Changes to a nanobody designed against a YciI-like protein from Neobacillus

Target sequence: MEQLYFLETAIPKKENWLQNMTEEEKAVMAQHFAYVNQLFSEGKIFFSGACTDGAMGIIIYQAESYESAFEMFQNDPLVKSGITNTDLHPFKAGHMQ

Starting nanobody sequence: QVQLVESGGGVVQPGRSLRLSCAASGSISGLVDMGWYRQAPGKQRELVASILIFIGVTNYADSVKGRFTISRDNSKNTMYLQMNSLKPEDTAVYYCYADVGIENDGDFFSIEKYWGQGTQVTVSS

In silico complex, binder last:
Amino acid sequence: MEQLYFLETAIPKKENWLQNMTEEEKAVMAQHFAYVNQLFSEGKIFFSGACTDGAMGIIIYQAESYESAFEMFQNDPLVKSGITNTDLHPFKAGHMQ
Amino acid sequence: QVQLVESGGGVVQPGRSLRLSCAASGSISGLVDMGWYRQAPGKQRELVASILIFIGVTNYADSVKGRFTISRDNSKNTMYLQMNSLKPEDTAVYYCYADVGIENDGDFFSIEKYWGQGTQVTVSS
């Protein structure tokens, strides 16, 4: 089946958030990492990472449809928590090594 | 469970350097960040430096910026604190810590903080 790509963005709501996470926010991040690791092991994530200056985090899902990607996006603990501003966009890679 | 073992403390003259190590072992899945606190006699414990494990972002107390560097060996579960230009005010017991996400009843993670035993750093003439 053909794979499409979808970009999840996560943008902090507070300045210097990476340096000043609360315990509750760290717990959400721990859940988020577990979720991302599981999806990656299942072949559902093409790429994930974050800007080291704190501007945003990203996930690029591999999915057969927008609806499938949106389900994965909605189930991300980071998205559910609302501690960052999150969004999902159709995505196409231009260049990769 | 997570065990943290510090090493590298000692007695040095002002202006000298020390390098602390913190070796982590045990169940470290869910590790969020690691770092160092210090506590001088009669004072409150304070954060010195931390590193977010996922992306390696570092944070430092203002009193040590430019003098101390936290780093992590990607091939080992070992964290380092390079302490340059040491001052008498840096005299303290240094504790490494780790914040680890722990699943509660399958629904939510909480954070459990683990501590090392501490290593003494003394800066004196």
């Amino acid at each position: 089946m053909e794979q499409l790509y979808f970009l999840e963005t996560a943008i902090p709501k507070k300045e210097n958030w990476l340096q000043n996470m609360t315990e509750e926010e760290k717990a959400v991040m721990a859940q988020h990492f577990a979720y991302v690791n599981q999806l990656f092991s299942e072949g559902k994530i093409f790429f994930s990472g974050a800007c080291t200056d704190g501007a945003m985090g990203i996930i690029i899902y591999q999915a057969e449809s927008y609806e499938s990607a949106f389900e994965m996006f909605q189930n991300d603990p980071l998205v559910k928590s609302g501690i960052t501003n999150t969004d999902l966009h159709p995505f196409k890679a231009g260049h990769m090594q | 469970q997570v065990q943290l073992v510090e090493s590298g403390g000692g007695v040095v003259q002002p202006g000298r350097s020390l390098r602390l190590s913190c070796a982590a072992s045990g169940s470290i899945s869910g590790l969020v960040d690691m770092g160092w606190y210090r506590q001088a006699p009669g004072k409150q414990r304070e954060l010195v430096a931390s590193i977010l494990i996922f992306i390696g972002v570092t944070n430092y107390a203002d009193s040590v910026k430019g003098r101390f560097t936290i780093s992590r060996d990607n091939s080992k579960n070992t964290m380092y604190l390079q302490m340059n230009s040491l001052k008498p005010e840096d005299t303290a017991v240094y504790y490494c810590y780790a914040d680890v996400g722990i699943e509660n009843d399958g629904d939510f993670f909480s954070i459990e903080k683990y501590w090392g035993q501490g290593t003494q750093v003394t800066v004196s003439s």

The site is largely helical, running from target L18 to A34, with strand residue A50 and loop residue T52 alongside. Initially, the nanobody's CDR1 meets target K26 and A30, CDR2 covers L18, Q19, M21, F33, A50 and T52, and CDR3 lies against K26, A27, A30 and Q31. Residues are numbered sequentially along each chain, not by an antibody scheme.

All structures and effects on binding described here come from computation, not experiment. Each variant changes the binder and is compared with its parent, the best design up to that point.

Variant 1. V32L lengthens a CDR1 side chain that rests on target K26 and A30. The variant is predicted to bind worse and is dropped. Leucine keeps K26 and reaches F33 but loses A30, suggesting that the compact valine fits this stretch of helix better.

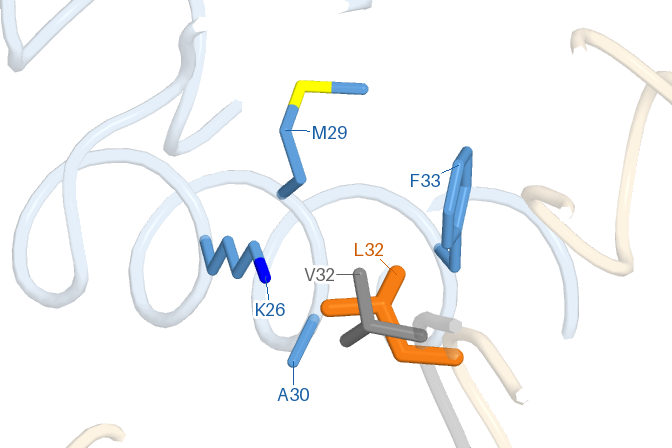
V32L near target K26, M29, A30 and F33, with the old side chain gray, the new one orange and target residues blue. In every panel, a dashed line is a polar contact in that particular model; the text goes by what most predictions agree on, which may be fewer bonds.

Variant 2. F108S removes a CDR3 aromatic ring that only grazes target Q31. It comes out ahead in the prediction and becomes the parent. Serine makes no lasting contact, while binder D33 adds packing against target K26 and binder V57 trades target T52 for Q19. Shedding an underused hydrophobic ring may help the loop settle, though the contacts give no clear explanation.

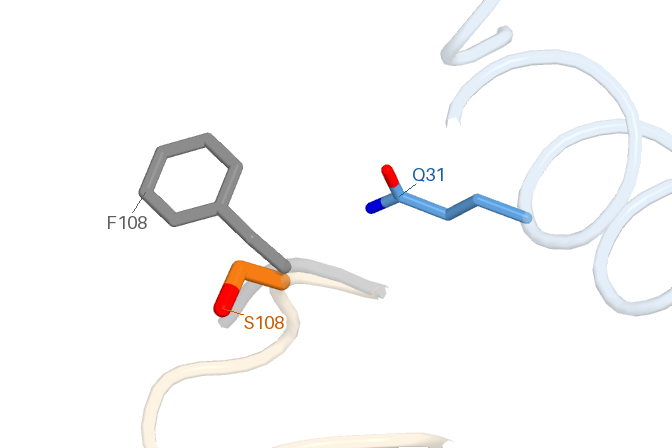
F108S beside target Q31.

Variant 3. F109W enlarges the CDR3 ring lying across target A27, A30, Q31 and A34. This is predicted to boost binding and is carried forward. Tryptophan touches the same four residues. Alanines leave a helix face shallow and nonpolar, and the broader ring probably covers it more fully.

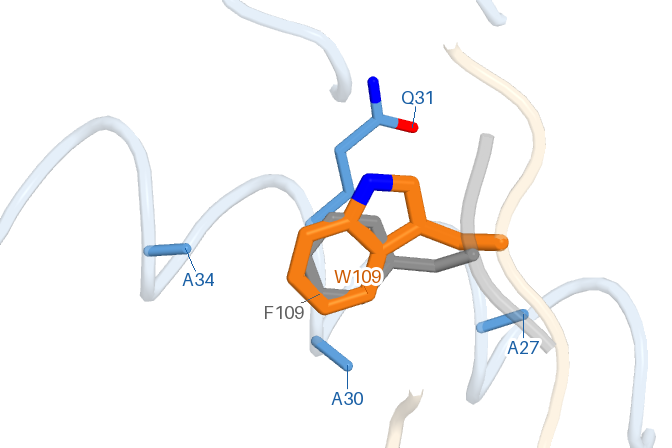
F109W with target A27, A30, Q31 and A34.

Variant 4. L52H puts a polar ring in CDR2 where leucine packs against target L18 and M21. Predicted binding is worse, so the parent stays. Histidine loses L18 and merely brushes M21 and F33. Its flat shape and polar nitrogens likely suit this hydrophobic patch poorly.

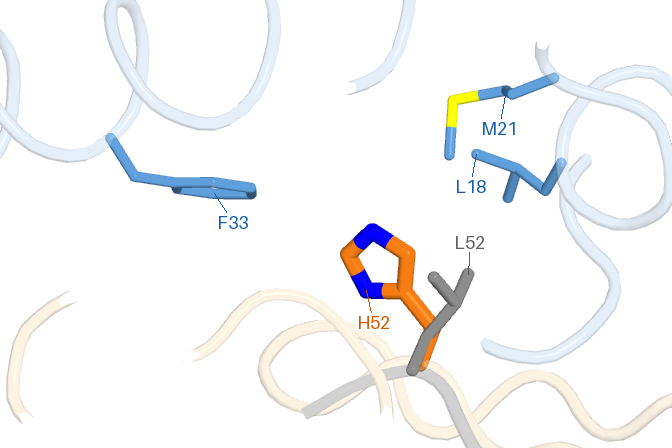
L52H with target L18, M21 and F33.

Variant 5. D33E adds a methylene to the CDR1 acid that forms a salt bridge with target K26. The prediction is essentially level, and aspartate is retained. Glutamate preserves the bridge while several contacts elsewhere rearrange, so the flexible lysine seems to accommodate either length.

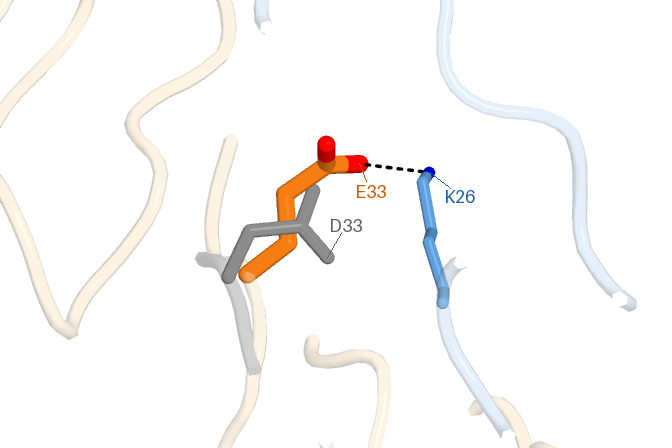
D33E with target K26.

Variant 6. L52V shortens the leucine on target L18 and M21, and G101F adds a ring to a CDR3 glycine that skims target A30. The pair comes out behind in the prediction and is discarded. Valine holds only M21. Phenylalanine reaches A27, A30 and Q31, but binder V32 and W109 both lose A30. Either thinner CDR2 packing or crowding along the helix could be responsible.

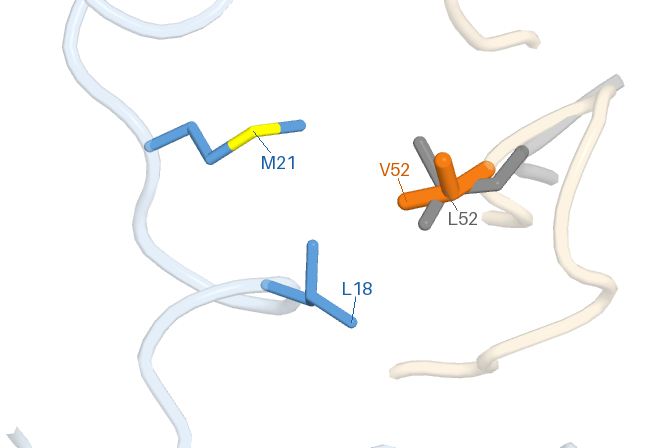
L52V with target L18 and M21.

Variant 7. G30N adds a side chain in CDR1, where glycine hardly touches target A30, and I55L reshapes the CDR2 residue on target A50. Predicted binding is about the same, and neither change is kept. Asparagine finds no steady partner and leucine still meets A50, consistent with little being gained or lost.

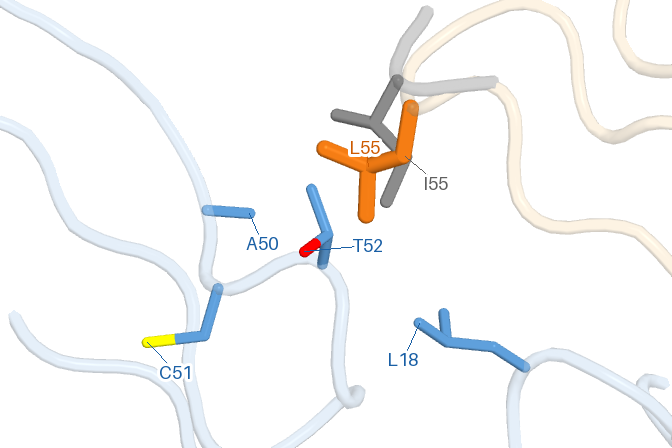
I55L near target L18, A50, C51 and T52.

Variant 8. L52S replaces the leucine against target L18 and M21 with a small polar residue. The variant is predicted to bind far worse and is rejected. Serine has no stable target contact, and binder V57 loses target T52. This single change points to nonpolar packing at binder position 52 as a major support of the interface.

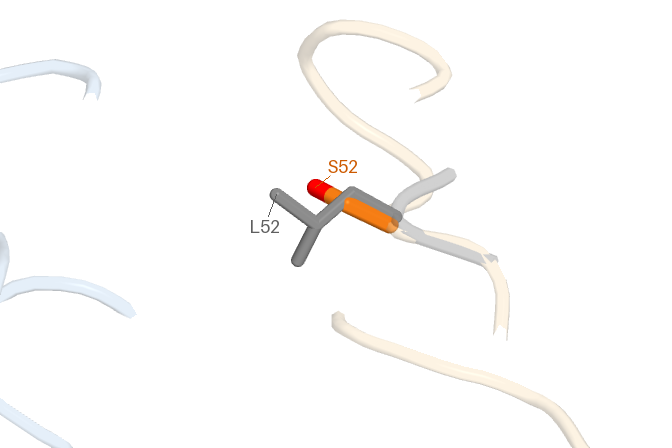
L52S, with the old binder superimposed on the new pose and no target residue near enough to draw.

Variant 9. T58D introduces a charge at a CDR2 position in only glancing contact with target Q19. The prediction hardly moves, leaving the parent in place. Aspartate does not engage the target, so this position appears peripheral.

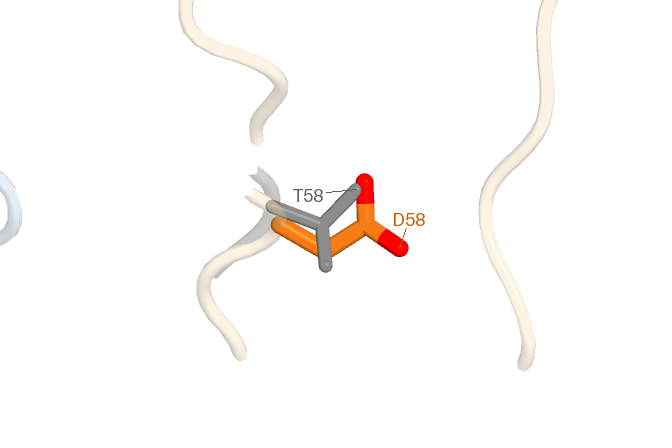
T58D, with no target residue close enough to show.

Variant 10. N59S shortens a CDR2 residue that packs against target Q19 and hydrogen-bonds to its backbone. It comes out about even in the prediction and is not adopted. Serine keeps the packing without the hydrogen bond, and binder V57 also picks up Q19. The bond may be worth little, or the added packing may offset its loss.

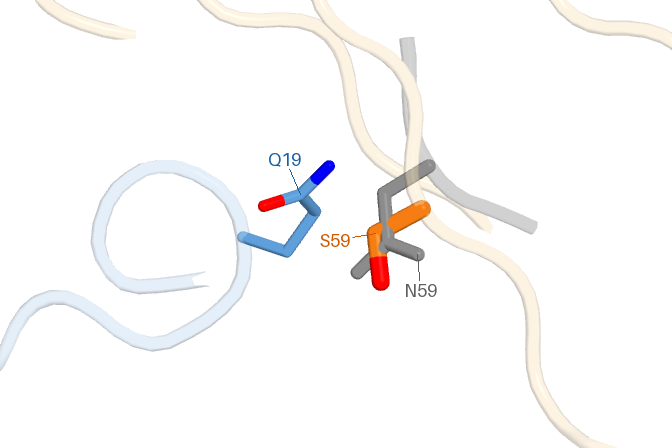
N59S with target Q19.

Variant 11. I55V trims a carbon from the CDR2 side chain on target A50. Predicted binding is little changed, and isoleucine stays. Valine meets L18 and T52 instead, while binder F54 gains target L18 and M29. This part of the loop seems able to repack around different aliphatic residues.

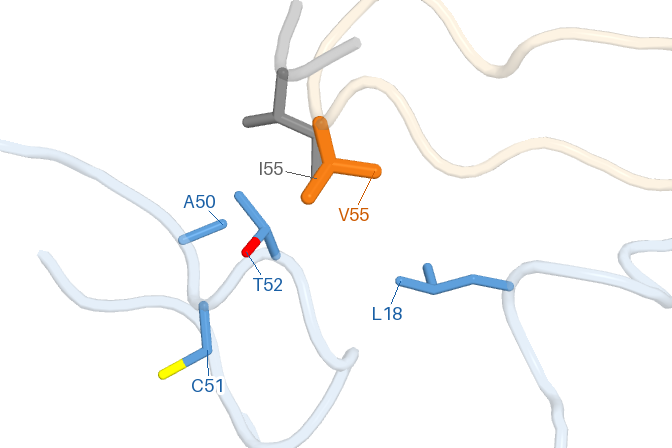
I55V near target L18, A50, C51 and T52.

Variant 12. V57N makes the CDR2 residue on target T52 polar, while G101M extends the CDR3 glycine at the edge of target A30. Together they are predicted to diminish binding sharply and are dropped. Asparagine moves to L18, and methionine reaches A27 and A30. However, binder V32, I55 and W109 lose target A30, A50 and A27, respectively. Bulk at position 101 may again displace its neighbors, but an amide against leucine could also be costly.

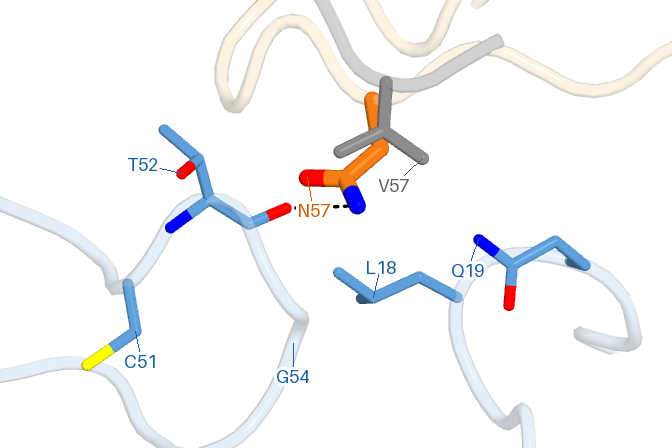
V57N near target L18, Q19, C51, T52 and G54.

Variant 13. S110D places an acid in CDR3 where serine just brushes target A27. The predicted effect is neutral, so serine remains. Aspartate is equally marginal and forms no salt bridge, which probably explains why the charge matters little.

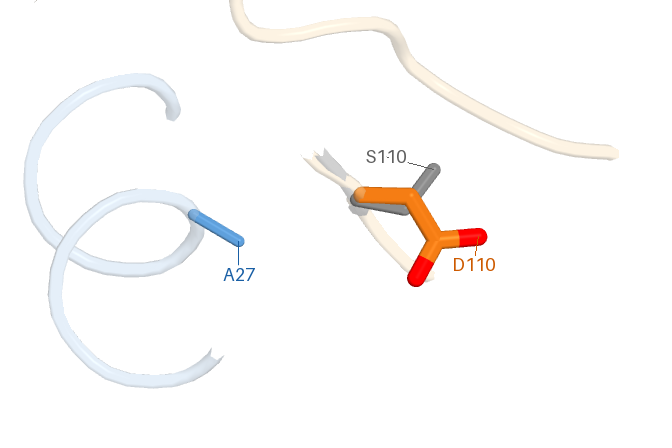
S110D beside target A27.

Variant 14. F54W enlarges the CDR2 ring on target F33, and I111L alters the branching of a CDR3 residue on target E23, K26 and A27. This variant is predicted to bind better, and both changes enter the parent. Tryptophan spans L18, M29 and F33, and binder I55 gains target T52. Leucine keeps E23 and K26, although both it and binder W109 lose A27. Wider hydrophobic coverage by W54 is a plausible cause, but neither change is tested alone.

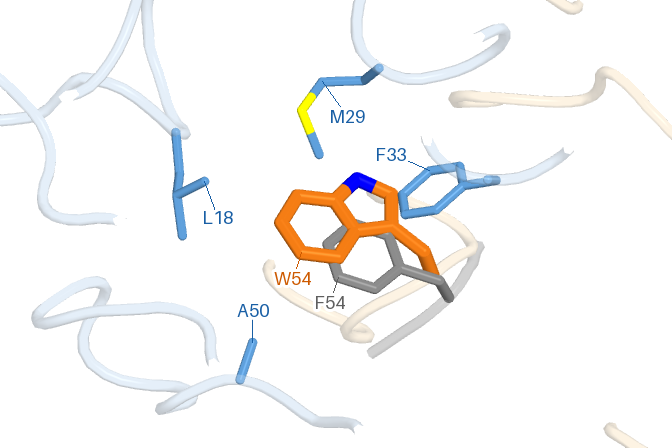
F54W with target L18, M29, F33 and A50.

Variant 15. V32Y and D33Y put two large rings in CDR1, replacing the valine on target K26 and A30 and the acid paired with K26. The combination comes out behind in the prediction and is set aside. Binder Y32 adds target M21, but Y33 has no steady contact. The nanobody shifts, gaining a salt bridge from its E103 to target K80 and a backbone hydrogen bond from its G101 to target Q31. These apparently fail to compensate for losing the D33 bridge and CDR2 packing on target L18, A50 and T52.

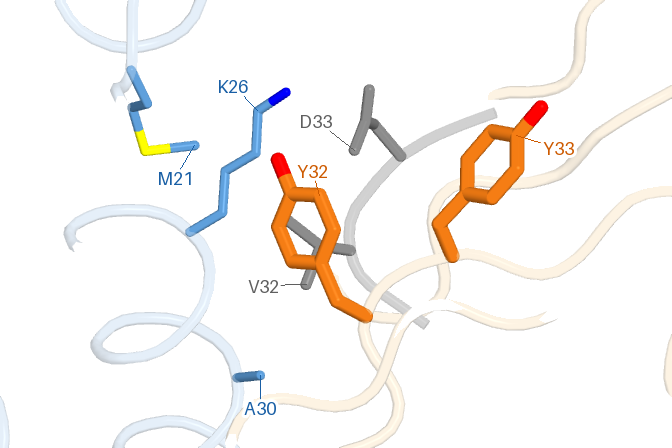
V32Y and D33Y with target M21, K26 and A30.

Variant 16. W54R puts a positive charge in place of the ring spanning target L18, M29 and F33, and S110T adds a methyl group near target A27. Predicted binding is much worse, and the parent stands. Arginine keeps F33 and hydrogen-bonds to target N37 but gives up L18 and M29. Threonine remains marginal, so lost hydrophobic coverage at position 54 is the likelier cause, though it is not isolated.

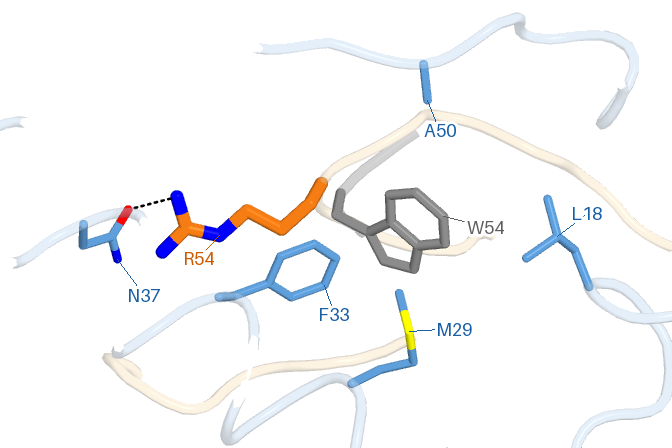
W54R with target L18, M29, F33, N37 and A50.

Variant 17. L52S is now made in the parent carrying W54, where the leucine packs against target L18. It again falls far behind in the prediction and is rejected. Serine makes no sustained contact, binder I55 loses target T52, and binder D33 loses its packing against target K26. The nearby tryptophan apparently cannot stand in for the leucine.

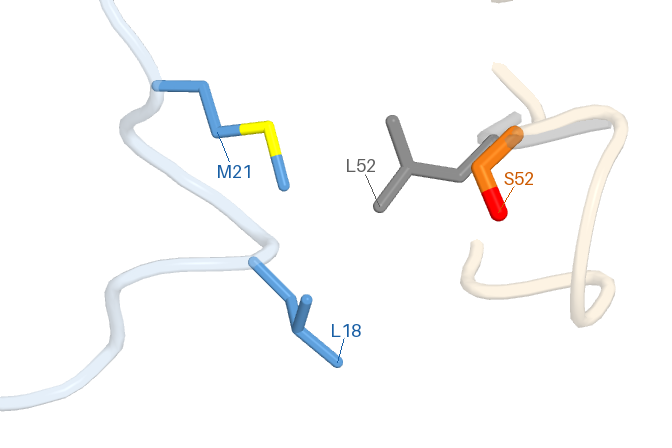
L52S with target L18 and M21.

The best design overall is variant 14, which carries F54W, F108S, F109W and I111L. It is predicted to bind far better than the starting nanobody, and its interface is modelled with confidence.

Final sequence: QVQLVESGGGVVQPGRSLRLSCAASGSISGLVDMGWYRQAPGKQRELVASILIWIGVTNYADSVKGRFTISRDNSKNTMYLQMNSLKPEDTAVYYCYADVGIENDGDSWSLEKYWGQGTQVTVSS

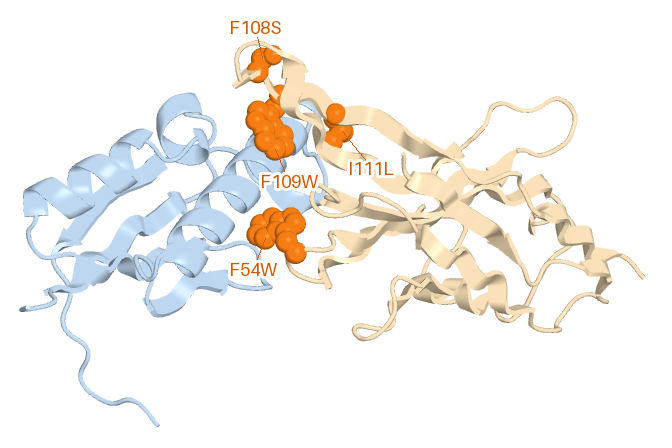
The final complex, with the target pale blue, the binder pale orange and side chains that differ from the start as orange spheres.

For this target, the predictions favor nonpolar coverage of two patches with acidic residues beside K26. On the first patch, binder L52 and W54 cover target L18, M29 and F33, supported by aliphatic I55 and V57. Position 52 does best with leucine, and position 54 appears to need a large aromatic ring. On the second, tryptophan at binder position 109 covers target A30, Q31 and A34. Target K26 pairs with binder D33 and D99 and is flanked by compact V32 and aliphatic L111.

Position 33 accepts either acid, position 55 tolerates other aliphatic residues, and positions 58, 59 and 110 accept the polar replacements tried. At position 108, serine is preferred to phenylalanine. The predictions argue against polar residues at 52 and extra bulk at 32. Less certainly, because these changes come in pairs, they disfavor tyrosine at 33, arginine at 54, asparagine at 57 and large side chains at 101.